Student: The target is an HTH hxlR-type domain-containing protein from Alphaproteobacteria.

Target sequence: MRDAAEALGAKFQAWQAAAFDETRCPVRNLLDRIGDRWSTLLLANLASGPQRFSALARAVPDISKRMLTQTLRTLETDGFVHRDVQPTVPPSVTYSLTPLGRSFATPLLGLVEWAEANFADVCAARARMAEAA

Starting minibinder: SNRLEKRLEFAEDIIAENGATEETEDWLYALLVTYEAGDEELFNRLFRMFLEYARENGLASEEEIEEQEQ

In silico complex, binder last:
Amino acid sequence: MRDAAEALGAKFQAWQAAAFDETRCPVRNLLDRIGDRWSTLLLANLASGPQRFSALARAVPDISKRMLTQTLRTLETDGFVHRDVQPTVPPSVTYSLTPLGRSFATPLLGLVEWAEANFADVCAARARMAEAA
Amino acid sequence: SNRLEKRLEFAEDIIAENGATEETEDWLYALLVTYEAGDEELFNRLFRMFLEYARENGLASEEEIEEQEQ
Repeated sequence: MRDAAEALGAKFQAWQAAAFDETRCPVRNLLDRIGDRWSTLLLANLASGPQRFSALARAVPDISKRMLTQTLRTLETDGFVHRDVQPTVPPSVTYSLTPLGRSFATPLLGLVEWAEANFADVCAARARMAEAA
Repeated sequence: SNRLEKRLEFAEDIIAENGATEETEDWLYALLVTYEAGDEELFNRLFRMFLEYARENGLASEEEIEEQEQ
């Protein structure tokens, strides 16, 4: 029976034993680029299918249009989304997941499910710390 | 600045003067992303279509639109 925490610890220990260069770490690099809440929410939204820019803005109403544009640009540059511009009246700028982007759904779903199951415990811990102050 | 930049600025200006709508924001976003991508052929196609949209919706005078078509 395999414990995910044990597997993760073993991977970190292997990196340290190999004198791993942190500046070339794929995990650090990807977290710096797409580890923010906006990237996560947009990828999750696109998992349901192609979406117009305006639909993404409505689905994440607290993101500014500037931040939405920048986040989509990074996701496109890194190969997670494809942008299609249809010259209609009015034009349609549509985003969709690439195969690489779809492959990221598995770890992302794991995070989402963990959050749904455990957020109450996180909130309880916060409340205990606030009471101790 | 270049001709594409001036065309993008024209679209920005007439949309601002007339008040943004969902449709005009779709136009501006499409023009912006094609401009930033360096896709001059698609940008110019979209811009010509935008000029027709502007004409049909009274967003600019015929004179202003004709100046951009040259």

All structures and outcomes here are computed predictions, with no binding measurements behind them.

What does A30V+V33P+A37Q do? The binder's A30 rests on target P91, V33 meets R83 and V93, and A37 grazes R83.

Tutor: It is predicted to be very harmful, and no reliable bound arrangement emerges. Proline probably disrupts the binder's second helix, though the larger side chains at 30 and 37 could also contribute. The starting design remains the reference.

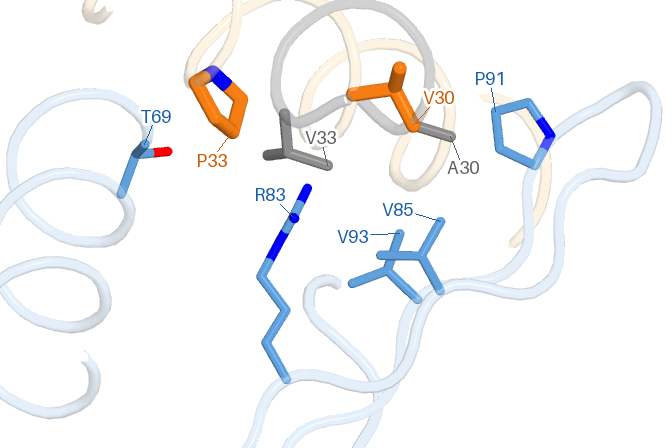
V33P and A30V near target R83, P91 and V93, with old side chains gray, new ones orange and target residues blue. Here and below, any dashes link polar atoms that lie close in one sampled model; a bond that most other predictions lack is treated as absent in the text.

Student: What about Y29D? Y29 lies against target F53, T69 and V93 and hydrogen-bonds to Y95.

Tutor: That is a predicted gain, and it becomes the reference. D29 keeps the F53 contact and forms a salt bridge with target K65. Elsewhere, binder D26 gains target P90 and binder L32 gains K65 and R66, while binder E36 loses its bridge to R73. A small acid may suit this spot beside a lysine better than a bulky ring.

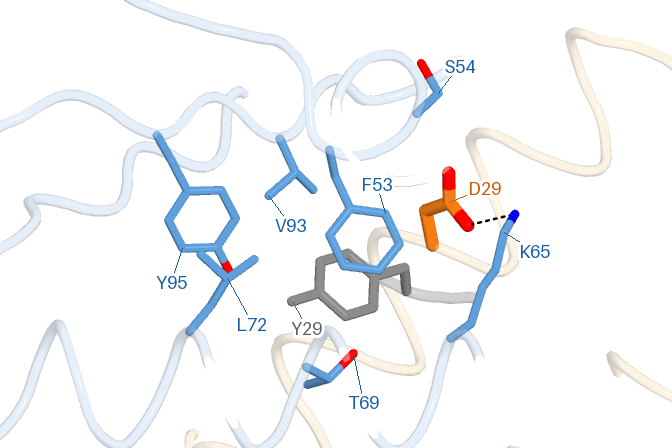
Y29D with target F53, K65, T69 and Y95.

Student: And E23P+W27F+R45Q? E23 touches target P90, W27 covers V89, P90 and P91, and R45 meets P87.

Tutor: This variant is predicted to bind better, so all three mutations carry forward. P23 and F27 keep those contacts, Q45 only brushes P87, and a salt bridge between binder E36 and target R66 disappears. Proline and phenylalanine plausibly suit this nonpolar target loop, but no single mutation can be credited.

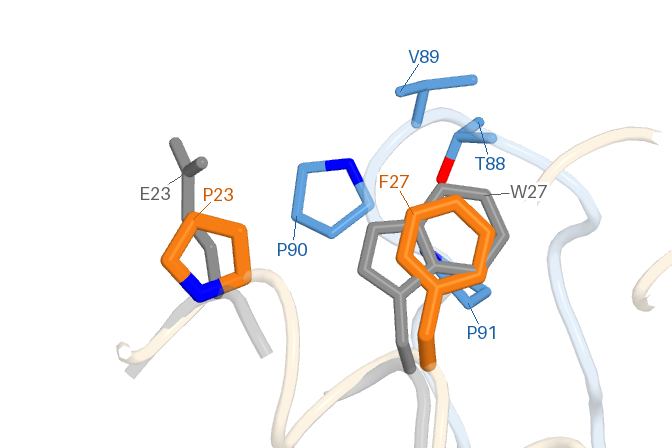
W27F and E23P beside target V89, P90 and P91.

Student: How does D26F+A37S fare? D26 forms a salt bridge with target R52 and touches P90, while A37 sits against R73.

Tutor: It is expected to be a much weaker binder, and its placement on the target is uncertain. Phenylalanine cannot pair with the charge on R52, a plausible cause, although A37S may share the blame.

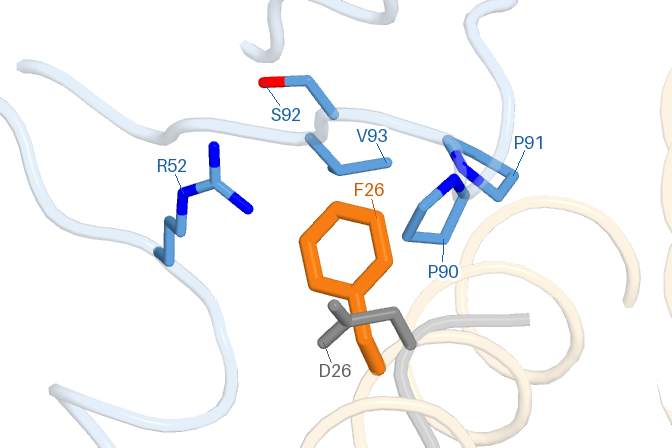
D26F near target R52 and P90.

Student: What happens with D26W+L32Q+A37Y? D26 and A37 have those same partners, and L32 lies against target K65 and T69.

Tutor: The predicted loss is large, with no dependable model of the complex. The acid at 26 is gone again, position 32 turns polar and position 37 becomes bulky. Any of these could matter.

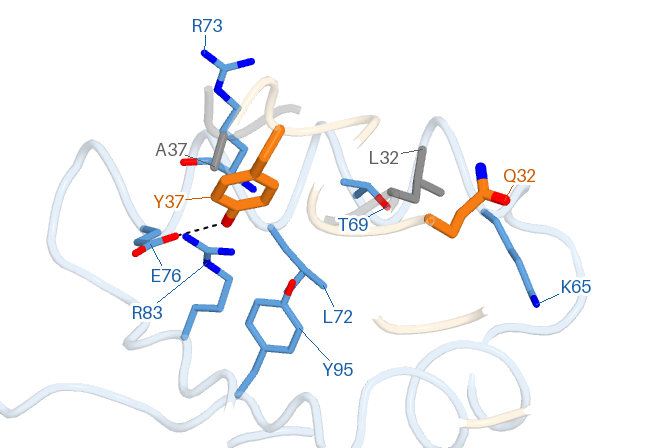
A37Y and L32Q near target K65, T69 and R73.

Student: What of D39E+A54L? D39, in a binder loop, pairs with target R83, while A54 makes no lasting contact.

Tutor: The pair is predicted to be helpful and joins the reference. E39 keeps the salt bridge, and L54 also has no regular target partner. Glutamate's extra reach might ease the pairing, or leucine might steady the binder's third helix, but the contacts don't settle it.

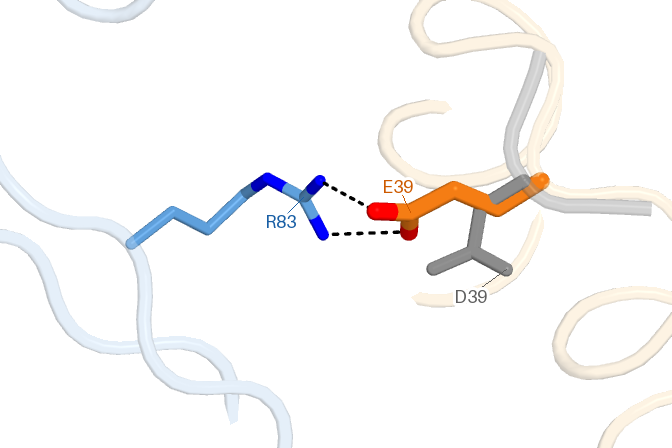
D39E beside target R83.

Student: And R3I+E9S+R48G? None of these binder residues consistently touches the target.

Tutor: Predicted binding stays about the same. The replacements don't engage the target either, which probably explains it, and they are not kept.

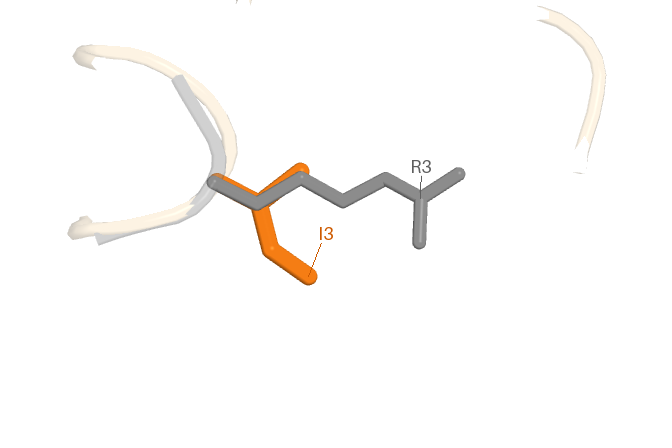
R3I, with no target residue close enough to draw.

Student: What does L32F+V33A do? L32 lies along target K65, R66 and T69, and V33 nestles among F53, T69, R83 and V93.

Tutor: It is predicted to diminish binding sharply, leaving no trustworthy docking arrangement. Alanine may leave a gap where valine fitted, and phenylalanine may fit poorly against the target helix. The two effects cannot be separated.

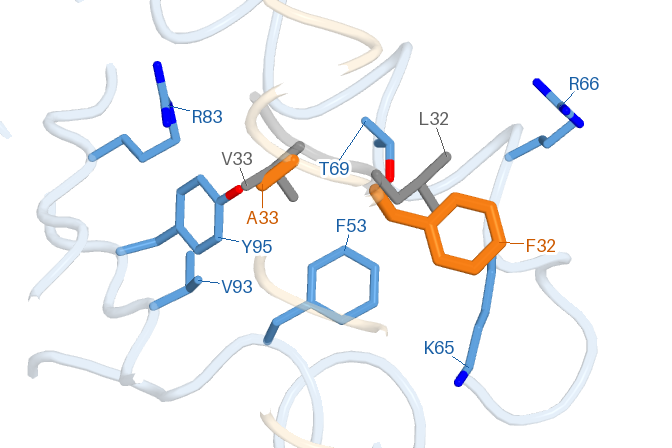
V33A and L32F among target F53, K65, R66, T69 and V93.

Student: How about D13Q? D13, in the binder's first helix, has no steady partner on the target.

Tutor: It is predicted to be harmless, with no benefit either. Q13 also stays clear of the target, so this charge seems dispensable. The reference stands.

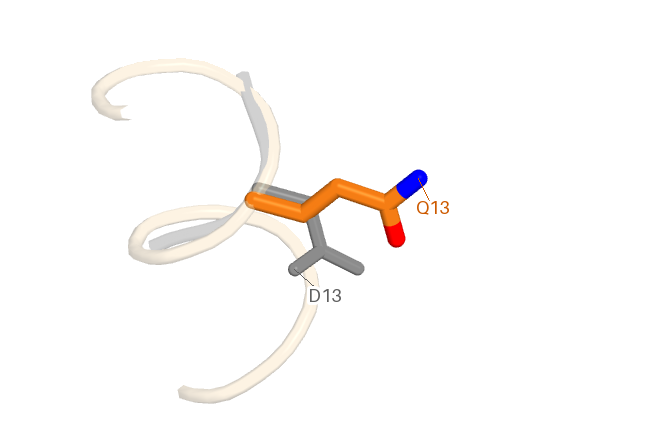
D13Q, with no target residue nearby.

Student: And K6R+A16K+E64A? K6 and A16 are in the first helix and E64 in the fourth, all without lasting target contacts.

Tutor: The variant is expected to bind about as well as the reference and is set aside. The new residues form no stable contacts, so the altered charges probably matter little.

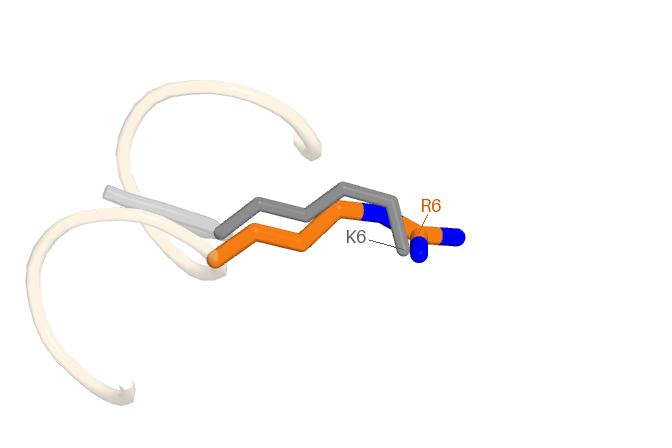
K6R, with no target residue in drawing range.

Student: What about E9S+R48G, this time with R3 in place? Neither E9 nor R48 holds on to the target.

Tutor: The predicted effect is neutral, and the reference stays. S9 and G48 remain out of contact. The similar result with and without R3I suggests that mutation matters little too.

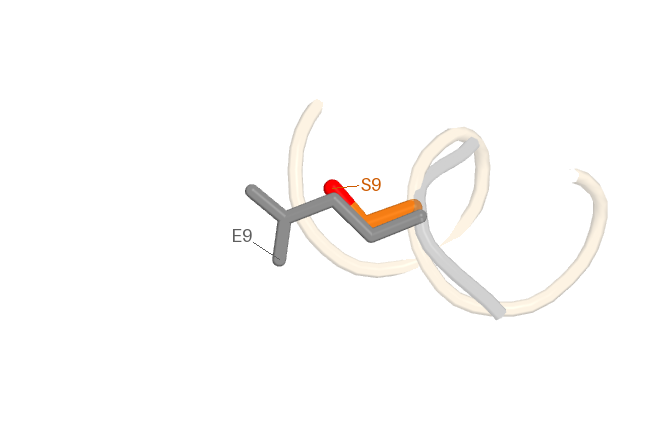
E9S, with no target residue close by.

Student: How does L4S+A16K+Y35A fare? None of the three original residues keeps a target contact.

Tutor: Predicted binding is essentially unchanged, so these are not adopted. The new side chains find no regular partners. Binder E5 gains a salt bridge with target R66 while binder L32 loses T69, shifts that may offset each other.

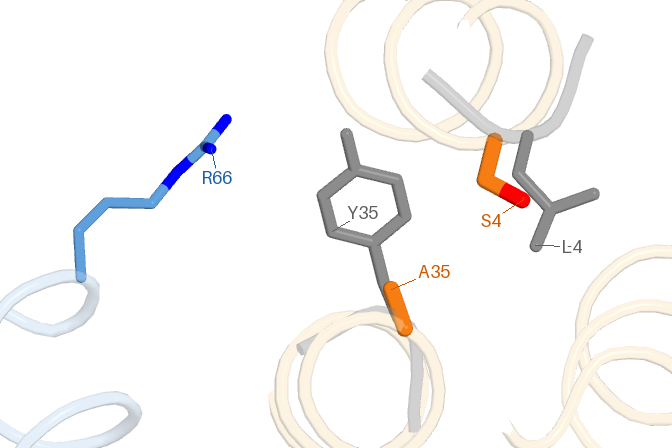
Y35A and L4S with target R66.

Student: And E64A alone? E64 has no steady contact with the target.

Tutor: It is predicted to be harmless but no improvement, so E64 stays. A64 is likewise uninvolved, suggesting that this position contributes little.

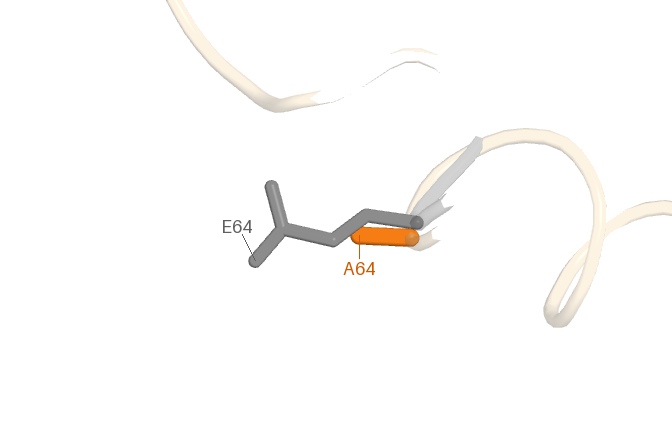
E64A, with no target residue near enough to show.

Student: What does D29Y+E39D do? D29 touches target F53 and pairs with K65, and E39 pairs with R83.

Tutor: Restoring these starting residues is predicted to make binding much worse. Y29 regains T69, V93 and the hydrogen bond to Y95, but the K65 bridge goes, and D39 loses hold of R83. Binder D26 also loses its bridge to R52, and binder L32 loses R66 and T69. Tyrosine may seat the helix differently, at its neighbors' expense. That fits the predicted gain from Y29D alone, though E39D may contribute here.

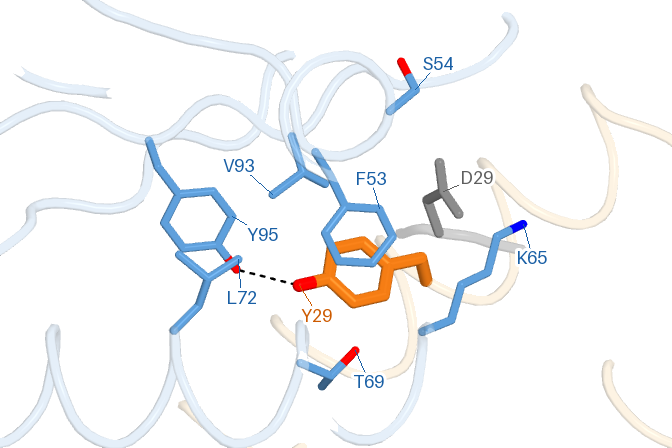
D29Y with target F53, K65, V93 and Y95.

Student: What about L8I+L32H+L42I? L8 just reaches target R66, L32 lies along K65, R66 and T69, and L42 rests on V85.

Tutor: This is expected to be a far weaker binder. I8 has no steady contact, H32 merely skims T69, and I42 keeps V85. Binder E12 loses its salt bridge to R66, while binder Y53 gains target V89. Leucine at 32 probably fits the nonpolar stems of K65 and R66 better than histidine does, but the mutation is not isolated.

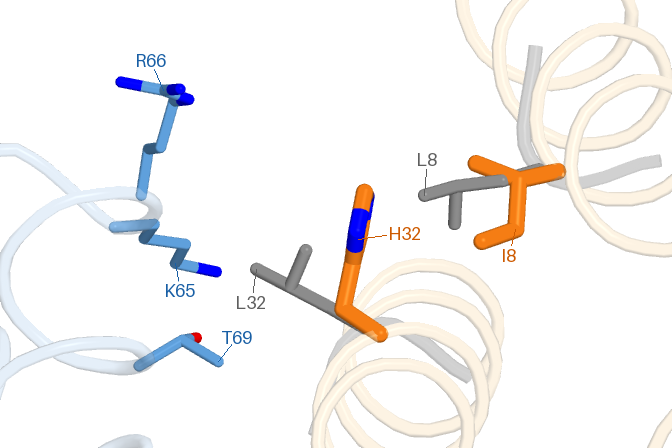
L32H and L8I near target K65, R66 and T69.

Student: And D26P? D26 pairs with target R52 and touches P90.

Tutor: It brings a large predicted loss. P26 touches P90 and P91 but cannot bridge to R52. Binder F27 loses P90, while binder Q45 settles against P87. Proline may distort the helix, but the phenylalanine and tryptophan variants also lacked this acid, so the missing salt bridge is a likely shared cause.

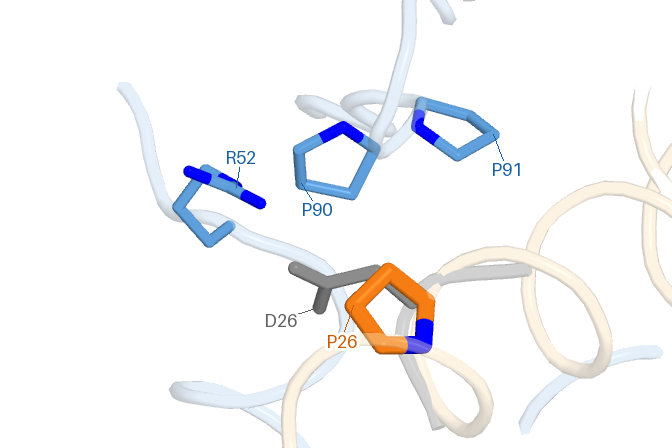
D26P beside target R52, P90 and P91.

Student: Which design comes out best overall?

Tutor: The one carrying E23P+W27F+Y29D+D39E+R45Q+A54L. It is predicted to bind far better than the start, with a confidently modelled interface.

Final sequence: SNRLEKRLEFAEDIIAENGATEPTEDFLDALLVTYEAGEEELFNQLFRMFLEYLRENGLASEEEIEEQEQ

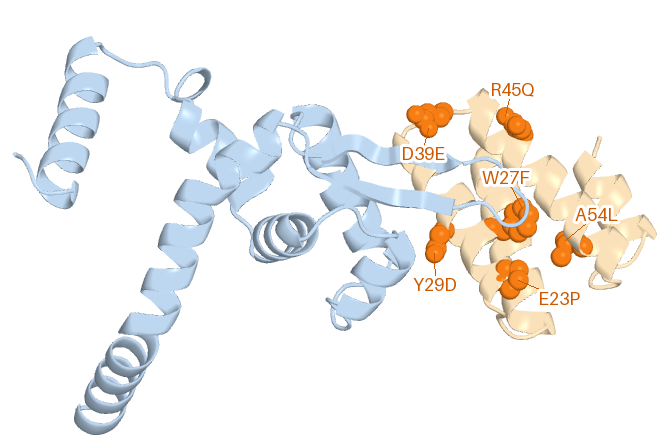
The final complex, with the target pale blue, the binder pale orange and side chains that differ from the start as orange spheres.

Student: So what does this target want from a binder?

Tutor: The predictions favor acids facing its basic residues: binder D26 for target R52, D29 for K65, E39 for R83 and E12 for R66. The evidence is clearest at 26 and 29, where single mutations were compared.

They also favor nonpolar side chains along the target's loop from P87 to P91, supplied by binder P23, F27, A30, L46 and M49, with L42 on target V85. Binder L32 and V33 provide medium-sized aliphatic groups near target T69, and the small A37 fits against R73. Every variant altering 32, 33 or 37 is predicted to bind much worse, though each includes other mutations.

The predictions argue against losing the acid at 26, restoring tyrosine at 29 or putting proline in the middle of the second helix, although it is tolerated at 23, near that helix's start. Binder positions off the interface, such as 9, 13 and 64, accept the tested changes with little predicted effect.